# Antibody variants against a halobacterial DNA binding protein

The surface covered by the starting antibody Fv was a largely helical face of a DNA binding protein from Halobacteria, with nonpolar patches set among charged side chains and acidic loops. Every structure and change in binding described here came from a prediction model, so each is a plausible estimate and none was measured.

Target sequence: MDDLINWVETERMLRDVWHWLPDAVSKIPTETWAELNVTVADPDAPYRPVTRFESLLEETTMLRYLRPEVALMDPCFDILCQQVDDGVDVTLIDRPKCHAYFLSMYPERSSELLQRDNFTVLEHDQLPPYGTGLLDERVIISCYEQDSGVVQAVVDTDVSVVREWAHSIYESYRSDARPIESKQLAE

Starting design: VH: QVQLVQSGAEVKKPGSSVKVSCKASGGTFRSLVVSWVRQAPGQGLEWMGGIIFFNGTANYAQKFQGRVTITADESTSTAYMELSSLRSEDTAVYYCARIKFVFNREYYRLSLVPDIWGQGTTVTVSS VL: QSALTQPASVSASPGQSITISCTGTSSDVRYLPSVSWYQQHPGKAPKLLIFDVSKRPSGVSHRFSGSKSGNTASLTISGLQAEDEADYYCSSWDQDMLAVFGTGTKVTVL

In silico complex, binder last:
Amino acid sequence: MDDLINWVETERMLRDVWHWLPDAVSKIPTETWAELNVTVADPDAPYRPVTRFESLLEETTMLRYLRPEVALMDPCFDILCQQVDDGVDVTLIDRPKCHAYFLSMYPERSSELLQRDNFTVLEHDQLPPYGTGLLDERVIISCYEQDSGVVQAVVDTDVSVVREWAHSIYESYRSDARPIESKQLAE
Amino acid sequence: QVQLVQSGAEVKKPGSSVKVSCKASGGTFRSLVVSWVRQAPGQGLEWMGGIIFFNGTANYAQKFQGRVTITADESTSTAYMELSSLRSEDTAVYYCARIKFVFNREYYRLSLVPDIWGQGTTVTVSS
Amino acid sequence: QSALTQPASVSASPGQSITISCTGTSSDVRYLPSVSWYQQHPGKAPKLLIFDVSKRPSGVSHRFSGSKSGNTASLTISGLQAEDEADYYCSSWDQDMLAVFGTGTKVTVL
């Protein structure tokens, strides 16, 4: 019964997520969709996308992430901090509200992270509405409800065309992103 | 304990501009977020816009787009709201409010809490 | 953002309970915009009563409670007292810090 309910919720979420997927990803042949891992939030288990992201974060040696919303990464903040302490190379490109949020909620840890050589935060005013992440050989795409910012789903994959798209998008936004002043004060 | 203190009342002529200040005291940092709300005599509350102090990112209600400019000086912990091309309909009390972030772990959702309000600034637009 | 509609006025006797509706919020409880409620006495700044639909800040009486069903949020004042006579506003705040206020409700204590 629980498996059938989750399958029905995942199928419904795929229909909703399809409309919000980037063009390059949304044009992948339907038979290739079997190579995508889709994790859907629902009222009884809103944490499922967070748990998936945590597992990927614990295994990665590099993270590059376009962060338009806080809802996915706030619950993972302790794990993110631990990974940075362990030497994982992390670069975040934030909408201004996201960086402001983490400075407000975790002022001491945020200040410590900004002093690390393997942790970089940049800002960009016009990120896409979905999160895009590179975790070693995997891509994660996070989908958010427009008004609330609640995580609706995460899609992750190692499909090469998706990874090439994600790398291209990340580099485009990084080239226009601006540095955070606190990094300069580390000296 | 954060407090918001606004500049004093102003009387303005139609077609001019007004700039209201909102100074935070009691430990204000780069993470401060301030919203502006007005209330015309006998009317309800009307959201105008807000600003993130850290990087000066402002947002505006569509009604005020093009006439309002919201800025911040993080070194003095002061937000400013400037309304241009004033008309008699802009006669109102103008409030600033601090927005606090809270994360709701039941729904995994960001919550915004306008928890501290300034005392208000009366702006009168008359000939 | 959708307009938020409140009744223009509500009245009751001391000790009774009243409920003020705020219609036009998201119907999905999972995707609620941050809904808050304010009390405003004449000549005073608004005071936060309820945030995030149902949460009460420190120092606010337990007589104030918030809830939501469908696209309607509600503020309930139990054990009505004379000092509760004021204007009450709901607001909806989205994750981009955009807000809209309800039309306001005048509460009269008879």
């Amino acid at each position: 019964m629980d498996d059938l309910i989750n399958w029905v919720e995942t199928e419904r979420m795929l229909r909703d997520v399809w409309h919000w997927l980037p063009d390059a990803v949304s044009k992948i042949p339907t038979e290739t969709w079997a190579e995508l891992n889709v994790t859907v939030a629902d009222p009884d288990a809103p944490y499922r996308p967070v748990t998936r992201f945590e597992s990927l974060l614990e295994e990665t040696t590099m993270l590059r992430y376009l962060r338009p919303e806080v809802a996915l990464m706030d619950p993972c903040f302790d794990i993110l901090c631990q990974q940075v302490d362990d030497g994982v190379d992390v670069t975040l490109i934030d909408r201004p509200k996201c960086h402001a949020y983490f400075l407000s909620m975790y002022p001491e840890r945020s200040s410590e992270l900004l002093q690390r050589d393997n942790f970089t935060v940049l800002e960009h005013d016009q990120l896409p509405p979905y999160g895009t992440g590179l975790l070693d050989e995997r891509v994660i795409i996070s989908c958010y409800e427009q008004d609330s910012g609640v995580v609706q789903a995460v899609v992750d994959t190692d499909v090469s065309v998706v990874r090439e798209w994600a790398h291209s998008i990340y580099e485009s936004y990084r080239s226009d992103a601006r540095p955070i002043e606190s990094k300069q004060l580390a000296e | 304990q954060v407090q918001l203190v606004q500049s004093g009342a102003e009387v303005k002529k139609p077609g001019s501009s007004v700039k209201v200040s909102c100074k935070a005291s009691g430990g204000t940092f780069r993470s401060l977020v301030v919203s502006w709300v007005r209330q015309a005599p006998g009317q309800g509350l009307e959201w105008m816009g807000g600003i993130i102090f850290f990087n000066g990112t402002a947002n505006y209600a569509q009604k005020f787009q093009g006439r309002v400019t919201i800025t911040a000086d993080e070194s003095t912990s002061t937000a400013y709201m400037e309304l241009s091309s004033l008309r008699s309909e802009d006669t109102a009390v103008y409030y600033c409010a601090r927005i606090k972030f809270v994360f709701n772990r039941e729904y995994y959702r960001l919550s915004l809490v306008p928890d501290i309000w300034g005392q208000g600034t009366t702006v009168t637009v008359s000939s | 953002q959708s307009a938020l509609t409140q009744p223009a006025s509500v009245s009751a006797s001391p000790g009774q309970s009243i409920t003020i509706s705020c219609t036009g919020t998201s119907s999905d409880v999972r995707y609620l915009p941050s809904v808050s409620w304010y009390q405003q006495h004449p000549g005073k700044a608004p005071k936060l009563l309820i945030f995030d639909v149902s949460k009460r800040p420190s120092g606010v009486s337990h007589r104030f409670s918030g809830s939501k069903s469908g696209n309607t949020a509600s503020l309930t004042i139990s054990g009505l007292q004379a000092e509760d006579e004021a204007d009450y506003y709901c607001s909806s705040w989205d994750q981009d810090m955009l807000a809209v206020f309800g039309t306001g409700t005048k509460v009269t204590v008879l």

Binder residues are marked VH or VL, and unmarked residues belong to the target. Numbering runs sequentially along each chain rather than following an antibody scheme.

At the outset, CDR-H1 and CDR-H2 lay against the helix spanning Pro96 to Ser104, CDR-H3 reached across to Tyr47 and Asp74, and CDR-L3 met Glu69, Lys97 and the loop around Asp147. Each variant was compared with the working design, the best one up to that point.

Variant 1. VH V34I, VH N55S and VL Q95N together were predicted to stabilize the complex. VH residue 34 made no steady contact before or after. In CDR-H2, VH Ser55 stayed against Pro96 but lacked the asparagine's hydrogen bond to Glu123. In CDR-L3, VL Asn95 gave up a bond to the Gln146 backbone while keeping those to Glu69, Lys97 and the Asp147 backbone. The shorter amide may have fitted this polar site more comfortably, though the contacts did not explain the gain. This became the working design.

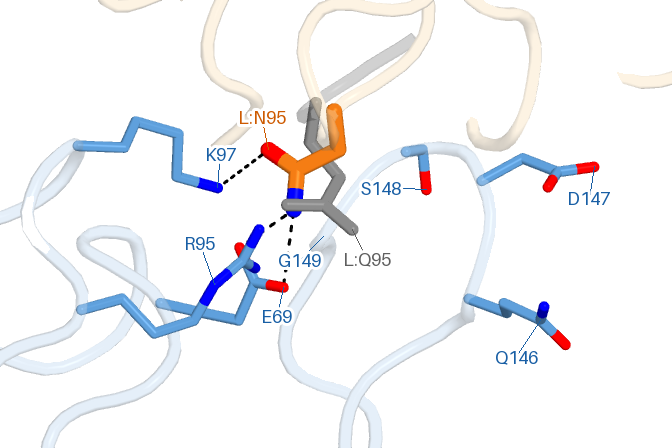
VL Q95N beside Glu69, Lys97 and Asp147, with the old side chain gray, the new one orange and target residues blue. Only one of the repeated predictions is pictured each time, with dashes for its possible hydrogen bonds; the description keeps to bonds found in a majority of the models.

Variant 2. The combination of VH F54L, VH F101Y and VL D96M was predicted to destabilize the complex severely, and no reliable binding arrangement emerged. The two phenylalanines had rested on the Pro96 helix, while VL Asp96 in CDR-L3 had formed a salt bridge with Arg95. Methionine cannot supply that charge, a plausible cost, although a new hydroxyl on VH residue 101 could also have interfered. The variant was dropped.

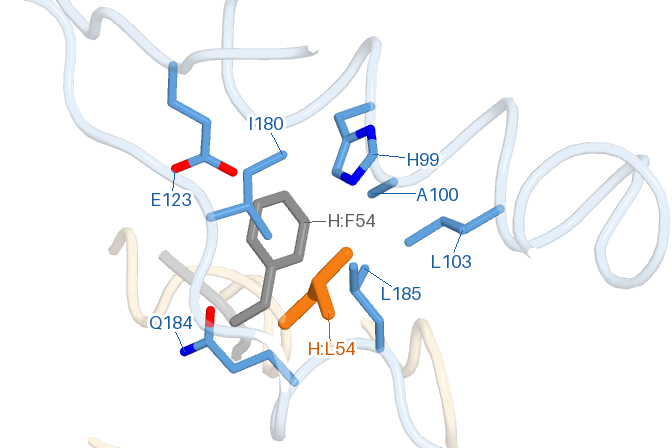
VH F54L near His99, Ala100 and Leu103.

Variant 3. With VH I52W and VL D94I, the complex was predicted to be less stable, so neither was kept. In CDR-H2, VH Trp52 retained the isoleucine's contacts with Pro96 and Lys97 and reached Ala100, while VL Ile94 removed a like-charge pairing with Asp147. Both looked helpful locally, but VH Ser55 left Pro96 and VL Asn95 lost its backbone hydrogen bond to Lys97. The bulky indole may have displaced its neighbors.

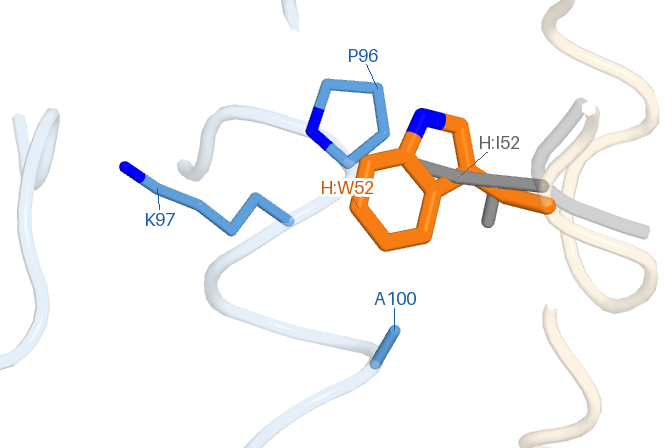
VH I52W beside Pro96, Lys97 and Ala100.

Variant 4. VH S55I with VL N95I was predicted to destabilize the complex sharply and was discarded. VH Ile55 still touched Pro96, although VH Ile52 and VH Thr57 no longer did. VL Ile95 only grazed Glu69, Arg95 and Lys97, and the asparagine's hydrogen bonds were gone. Putting a hydrocarbon among charged groups that need polar partners was probably the larger problem.

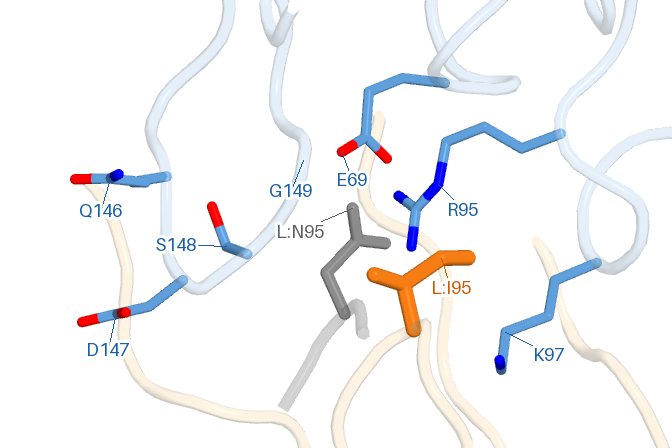
VL N95I among Glu69, Arg95, Lys97 and Asp147.

Variant 5. Pairing VH L110P with VL W93F was predicted to stabilize the complex. In CDR-H3, the leucine had contacted Val70 and Tyr101, whereas VH Pro110 lay against Val70, Ala71 and Gly149. VH Phe101 also gained Ser104 and Met105, and VL Asp94 was no longer close to Asp147. Proline restricts the backbone and may have held the loop in a favorable shape. VL residue 93 made no steady contact in either form, but could have acted indirectly. Both mutations joined the working design.

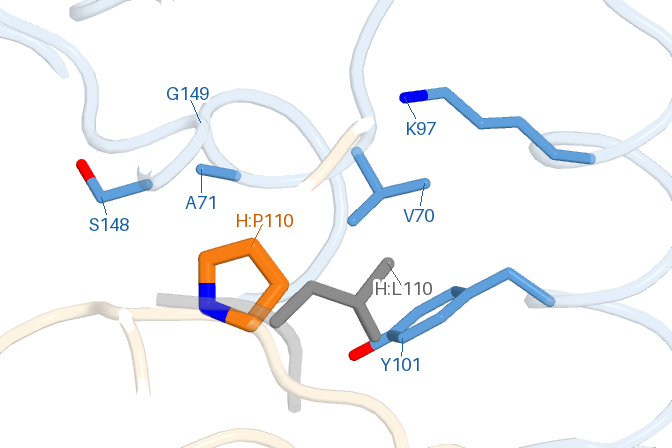
VH L110P beside Val70, Ala71, Tyr101 and Gly149.

Variant 6. VH R105F and VH P110T, both in CDR-H3, were predicted to destabilize the complex. VH Phe105 leaned on Pro75 but sacrificed the arginine's salt bridge to Asp74 and hydrogen bond to Tyr106. VH Thr110 touched Val70 and Tyr101, much as leucine had, and VH Phe101 withdrew from Ser104 and Met105. Losing the charge pair, the proline's constraint or both could account for the decline. Neither mutation was retained.

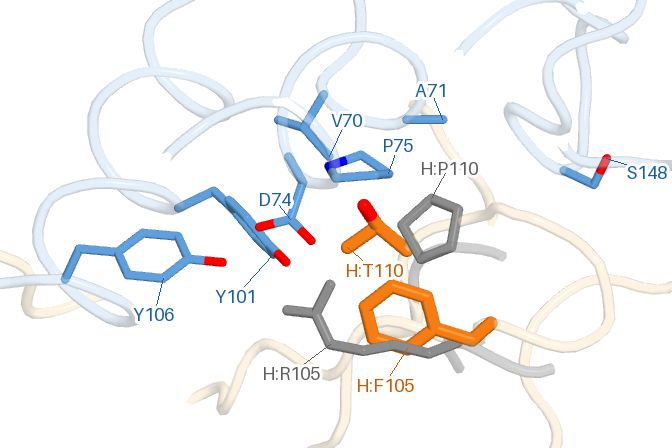
VH P110T and VH R105F near Val70, Ala71, Asp74, Pro75 and Tyr106.

Variant 7. A large destabilization was predicted for VH T57Q, VH R105F and VL P33Q. The glutamines settled against Pro96 and Ser148, respectively, where the old residues had made only glancing contact with the target. VH Phe105 again traded its polar bonds for Pro75. This second loss, with VH Pro110 intact, suggested that the arginine mattered, although the glutamines may have contributed. The working design stood.

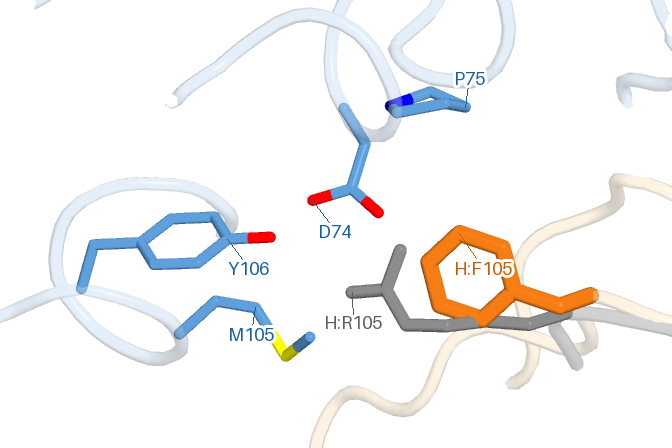
VH R105F beside Asp74, Pro75 and Tyr106.

Variant 8. VH S55D with VH Y107A left predicted stability about the same and was not adopted. VH Asp55 contacted the like-charged Glu123 in place of Pro96, a repulsion perhaps softened by solvent or offset elsewhere. In CDR-H3, VH Tyr107 had only brushed Pro46, so trimming it to alanine removed little from the interface.

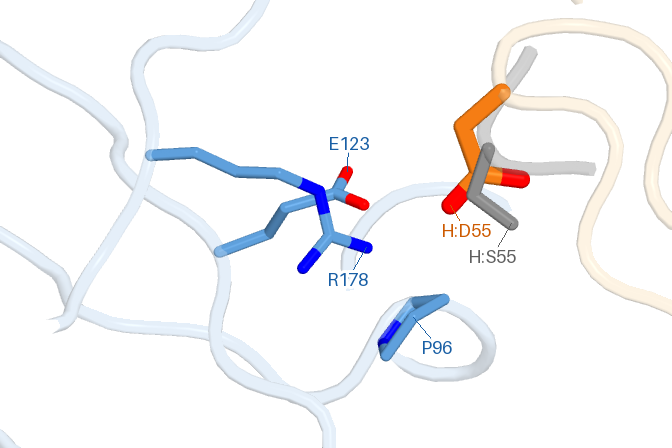
VH S55D near Pro96, Glu123 and Arg178.

Variant 9. VH S31Y and VH F54H were predicted to have little net effect. In CDR-H1, the serine had touched Leu103 and Ser104, while VH Tyr31 covered His99, Ala100 and Leu103. VH His54 preserved the phenylalanine's contacts and added a hydrogen bond to Glu123. Such a bond may gain little when it replaces bonds to water. The pair was set aside.

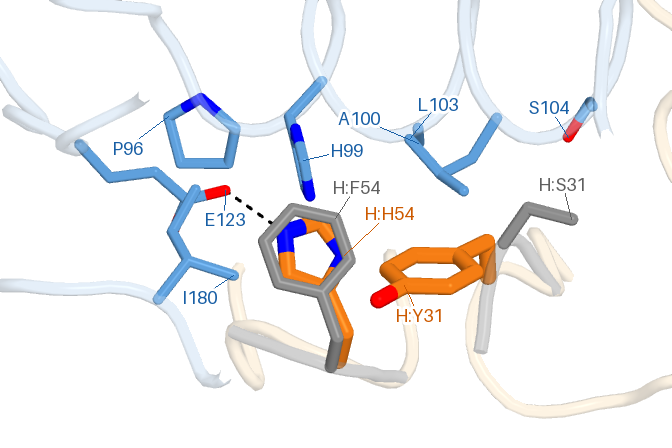
VH F54H and VH S31Y near His99, Ala100, Leu103 and Glu123.

Variant 10. Predicted stability barely moved with VH F54T, VL R30G and VL P33L, and none was carried forward. VH Thr54 lost the ring's packing on Pro96, His99 and Ala100. In CDR-L1, VL Gly30 replaced an arginine that had no steady contact, and VL Leu33 reached Ser148. Unless these compensated, the aromatic ring contributed less than its contacts implied.

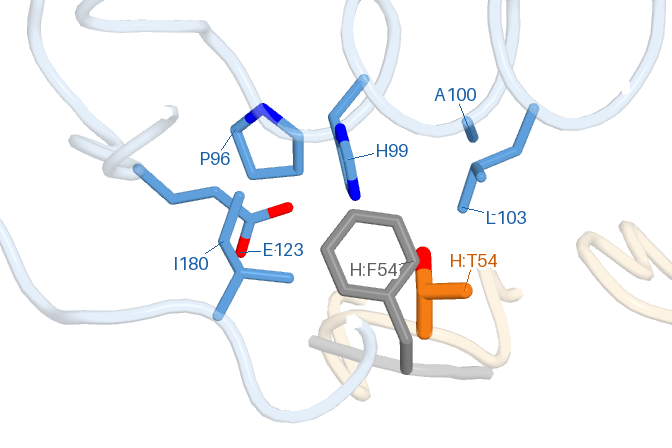
VH F54T near Pro96, His99, Ala100 and Leu103.

Variant 11. VH S31D and VH V33I, both in CDR-H1, were predicted to destabilize the complex greatly, leaving no dependable model of it. The serine had sat against Leu103 and Ser104, and the valine just reached Ala100. A carboxylate beside a nonpolar patch on an acidic protein could have been costly, as could extra bulk at VH residue 33. Both were rejected.

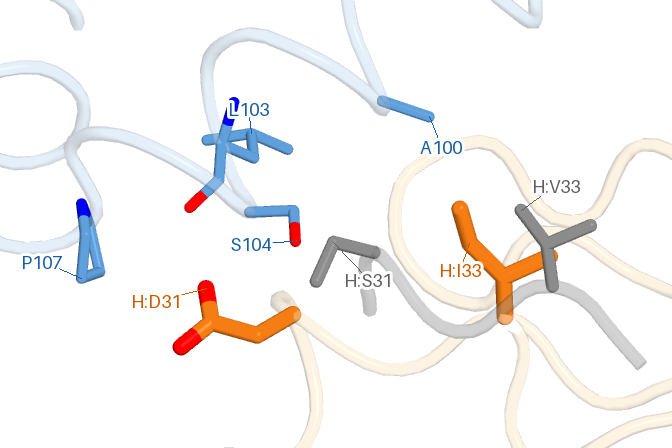
VH S31D and VH V33I near Ala100, Leu103 and Ser104.

Variant 12. For VH S31Q with VH F54Y, the prediction was essentially unchanged stability. VH Gln31 kept the serine's partners, Leu103 and Ser104. VH Tyr54 remained on His99 and Ala100 and hydrogen-bonded to Glu123 and the Pro96 backbone, while VH Arg30 lost Leu103. New polar bonds here again brought no net benefit, and the working design stayed.

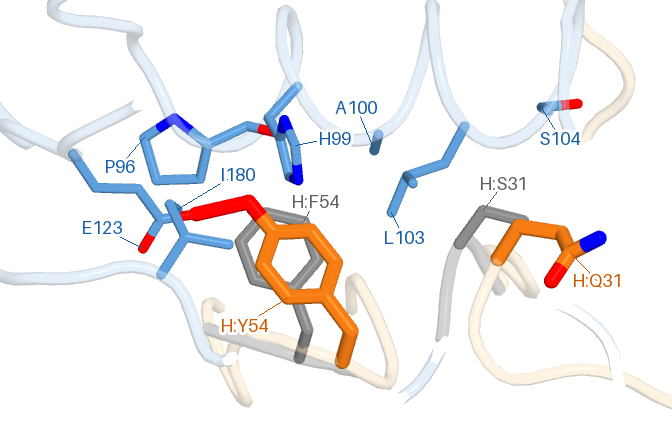
VH F54Y and VH S31Q near Pro96, Leu103, Ser104 and Glu123.

Variant 13. VH T28K and VL P33T were predicted to be roughly neutral and were not kept. VH residue 28 had no steady contact either way. VL Thr33 met Ser148 where proline had skimmed Asp147, and VL Arg30 formed a salt bridge with Asp147. These additions were presumably too peripheral to matter much.

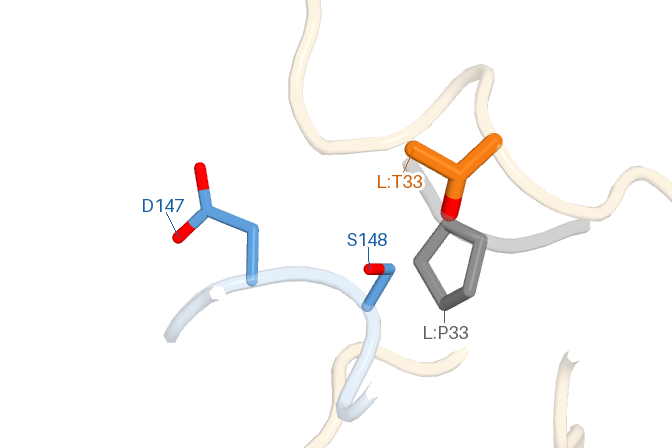
VL P33T beside Asp147 and Ser148.

Variant 14. VH R30I combined with VL D96L was predicted to destabilize the complex heavily, with no trustworthy placement of the binder. VH Arg30 in CDR-H1 had contacted Leu103 and paired with Glu181, while VL Asp96 had bridged to Arg95 and Lys97. Hydrophobic replacements could form none of those salt bridges. As in variant 2, suspicion fell on losing VL Asp96, though it was never changed alone. The variant was abandoned.

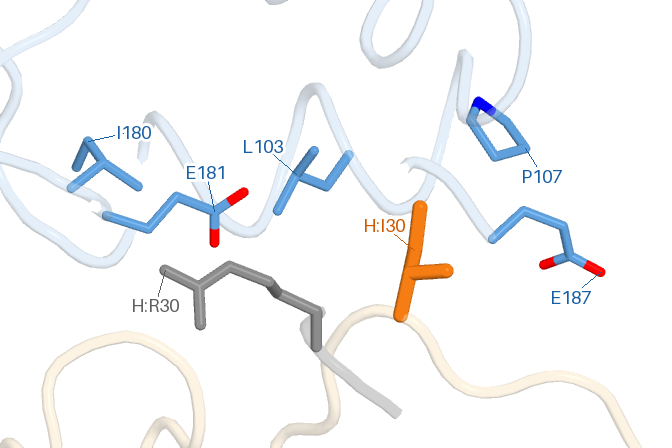
VH R30I near Leu103 and Glu181, with the variant laid onto the earlier design's pose.

Variant 15. VH R30K, VH F54G and VL P33N made little difference to predicted stability and were not taken up. VH Lys30 touched Leu103 and Pro107 without the Glu181 salt bridge, VH Gly54 had no steady contact, and VL Asn33 grazed Asp147 and Ser148. VH Ser31 gained a hydrogen bond to the Ala100 backbone, possibly compensating. Both the Glu181 bridge and the VH Phe54 ring therefore seemed dispensable, pointing further toward VL Asp96 in variants 2 and 14.

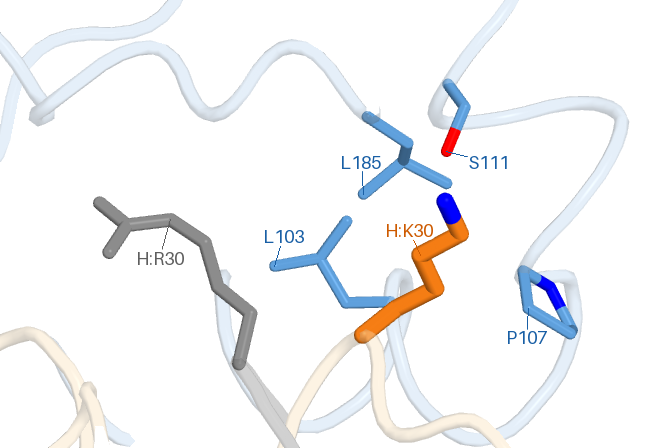
VH R30K near Leu103 and Pro107, with the old binder laid onto the new pose.

Variant 16. VH S31H, VH I52Q and VH F103L were predicted to destabilize the complex markedly, and no credible bound structure was obtained. VH Ile52 had covered Pro96 and Lys97, and VH Phe103 in CDR-H3 had spanned Ala71, Asp74, Pro75 and Tyr101. Making the first polar and the second smaller may have weakened both patches. Since VH residue 31 had accepted tyrosine and glutamine, histidine seemed a less likely cause. The working design was unchanged.

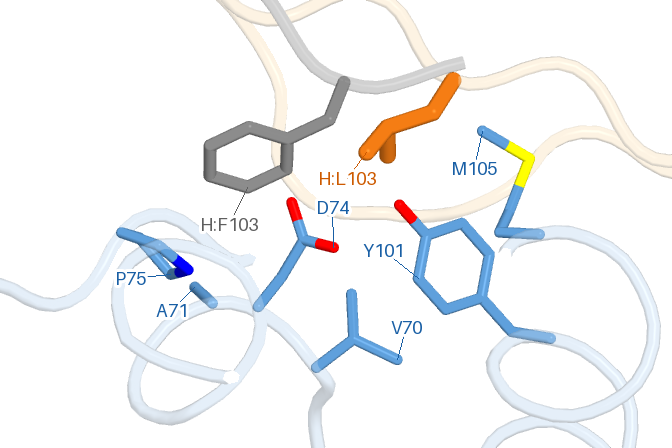
VH F103L near Ala71, Asp74, Pro75 and Tyr101.

The best design overall was variant 5, carrying VH V34I, N55S and L110P with VL W93F and Q95N. Its interface was modelled with confidence, and it was predicted to form a much more stable complex than the starting design.

Final design: VH: QVQLVQSGAEVKKPGSSVKVSCKASGGTFRSLVISWVRQAPGQGLEWMGGIIFFSGTANYAQKFQGRVTITADESTSTAYMELSSLRSEDTAVYYCARIKFVFNREYYRPSLVPDIWGQGTTVTVSS VL: QSALTQPASVSASPGQSITISCTGTSSDVRYLPSVSWYQQHPGKAPKLLIFDVSKRPSGVSHRFSGSKSGNTASLTISGLQAEDEADYYCSSFDNDMLAVFGTGTKVTVL

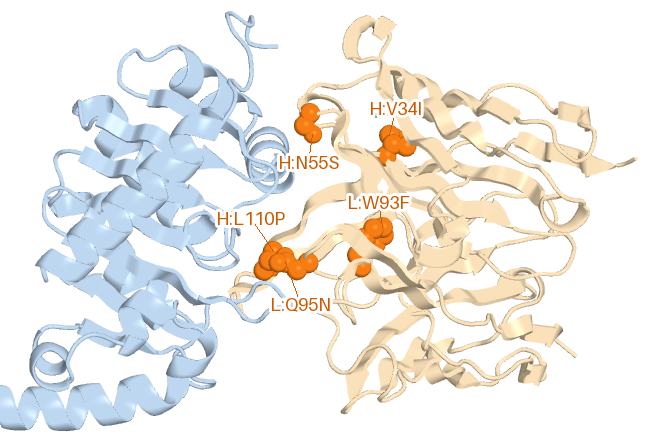
The whole final complex, with the target pale blue, the binder pale orange and side chains that differ from the start as orange spheres.

Because mutations always came in groups, the preferences of single positions remained inferences. The predictions favored a polar CDR-L3, with a short amide at VL 95 bonding to Glu69, Lys97 and the Asp147 backbone, and an aspartate at VL 96 facing Arg95 and Lys97. In CDR-H3 they favored arginine at VH 105 for Asp74 and proline at VH 110 against Val70 and Ala71. VH Phe101, VH Phe103 and VH Tyr108 supplied aromatic packing, though the last was never varied. A medium-sized aliphatic side chain at VH 52 suited Pro96 and Lys97.

VH 54 and VL 33 tolerated varied side chains, and extra contacts there brought no predicted gain. The predictions argued against hydrophobic replacements at VL 95, VL 96 or VH 105, against a bulky or polar residue at VH 52, and, more tentatively, against an acid at VH 31 or added bulk at VH 33.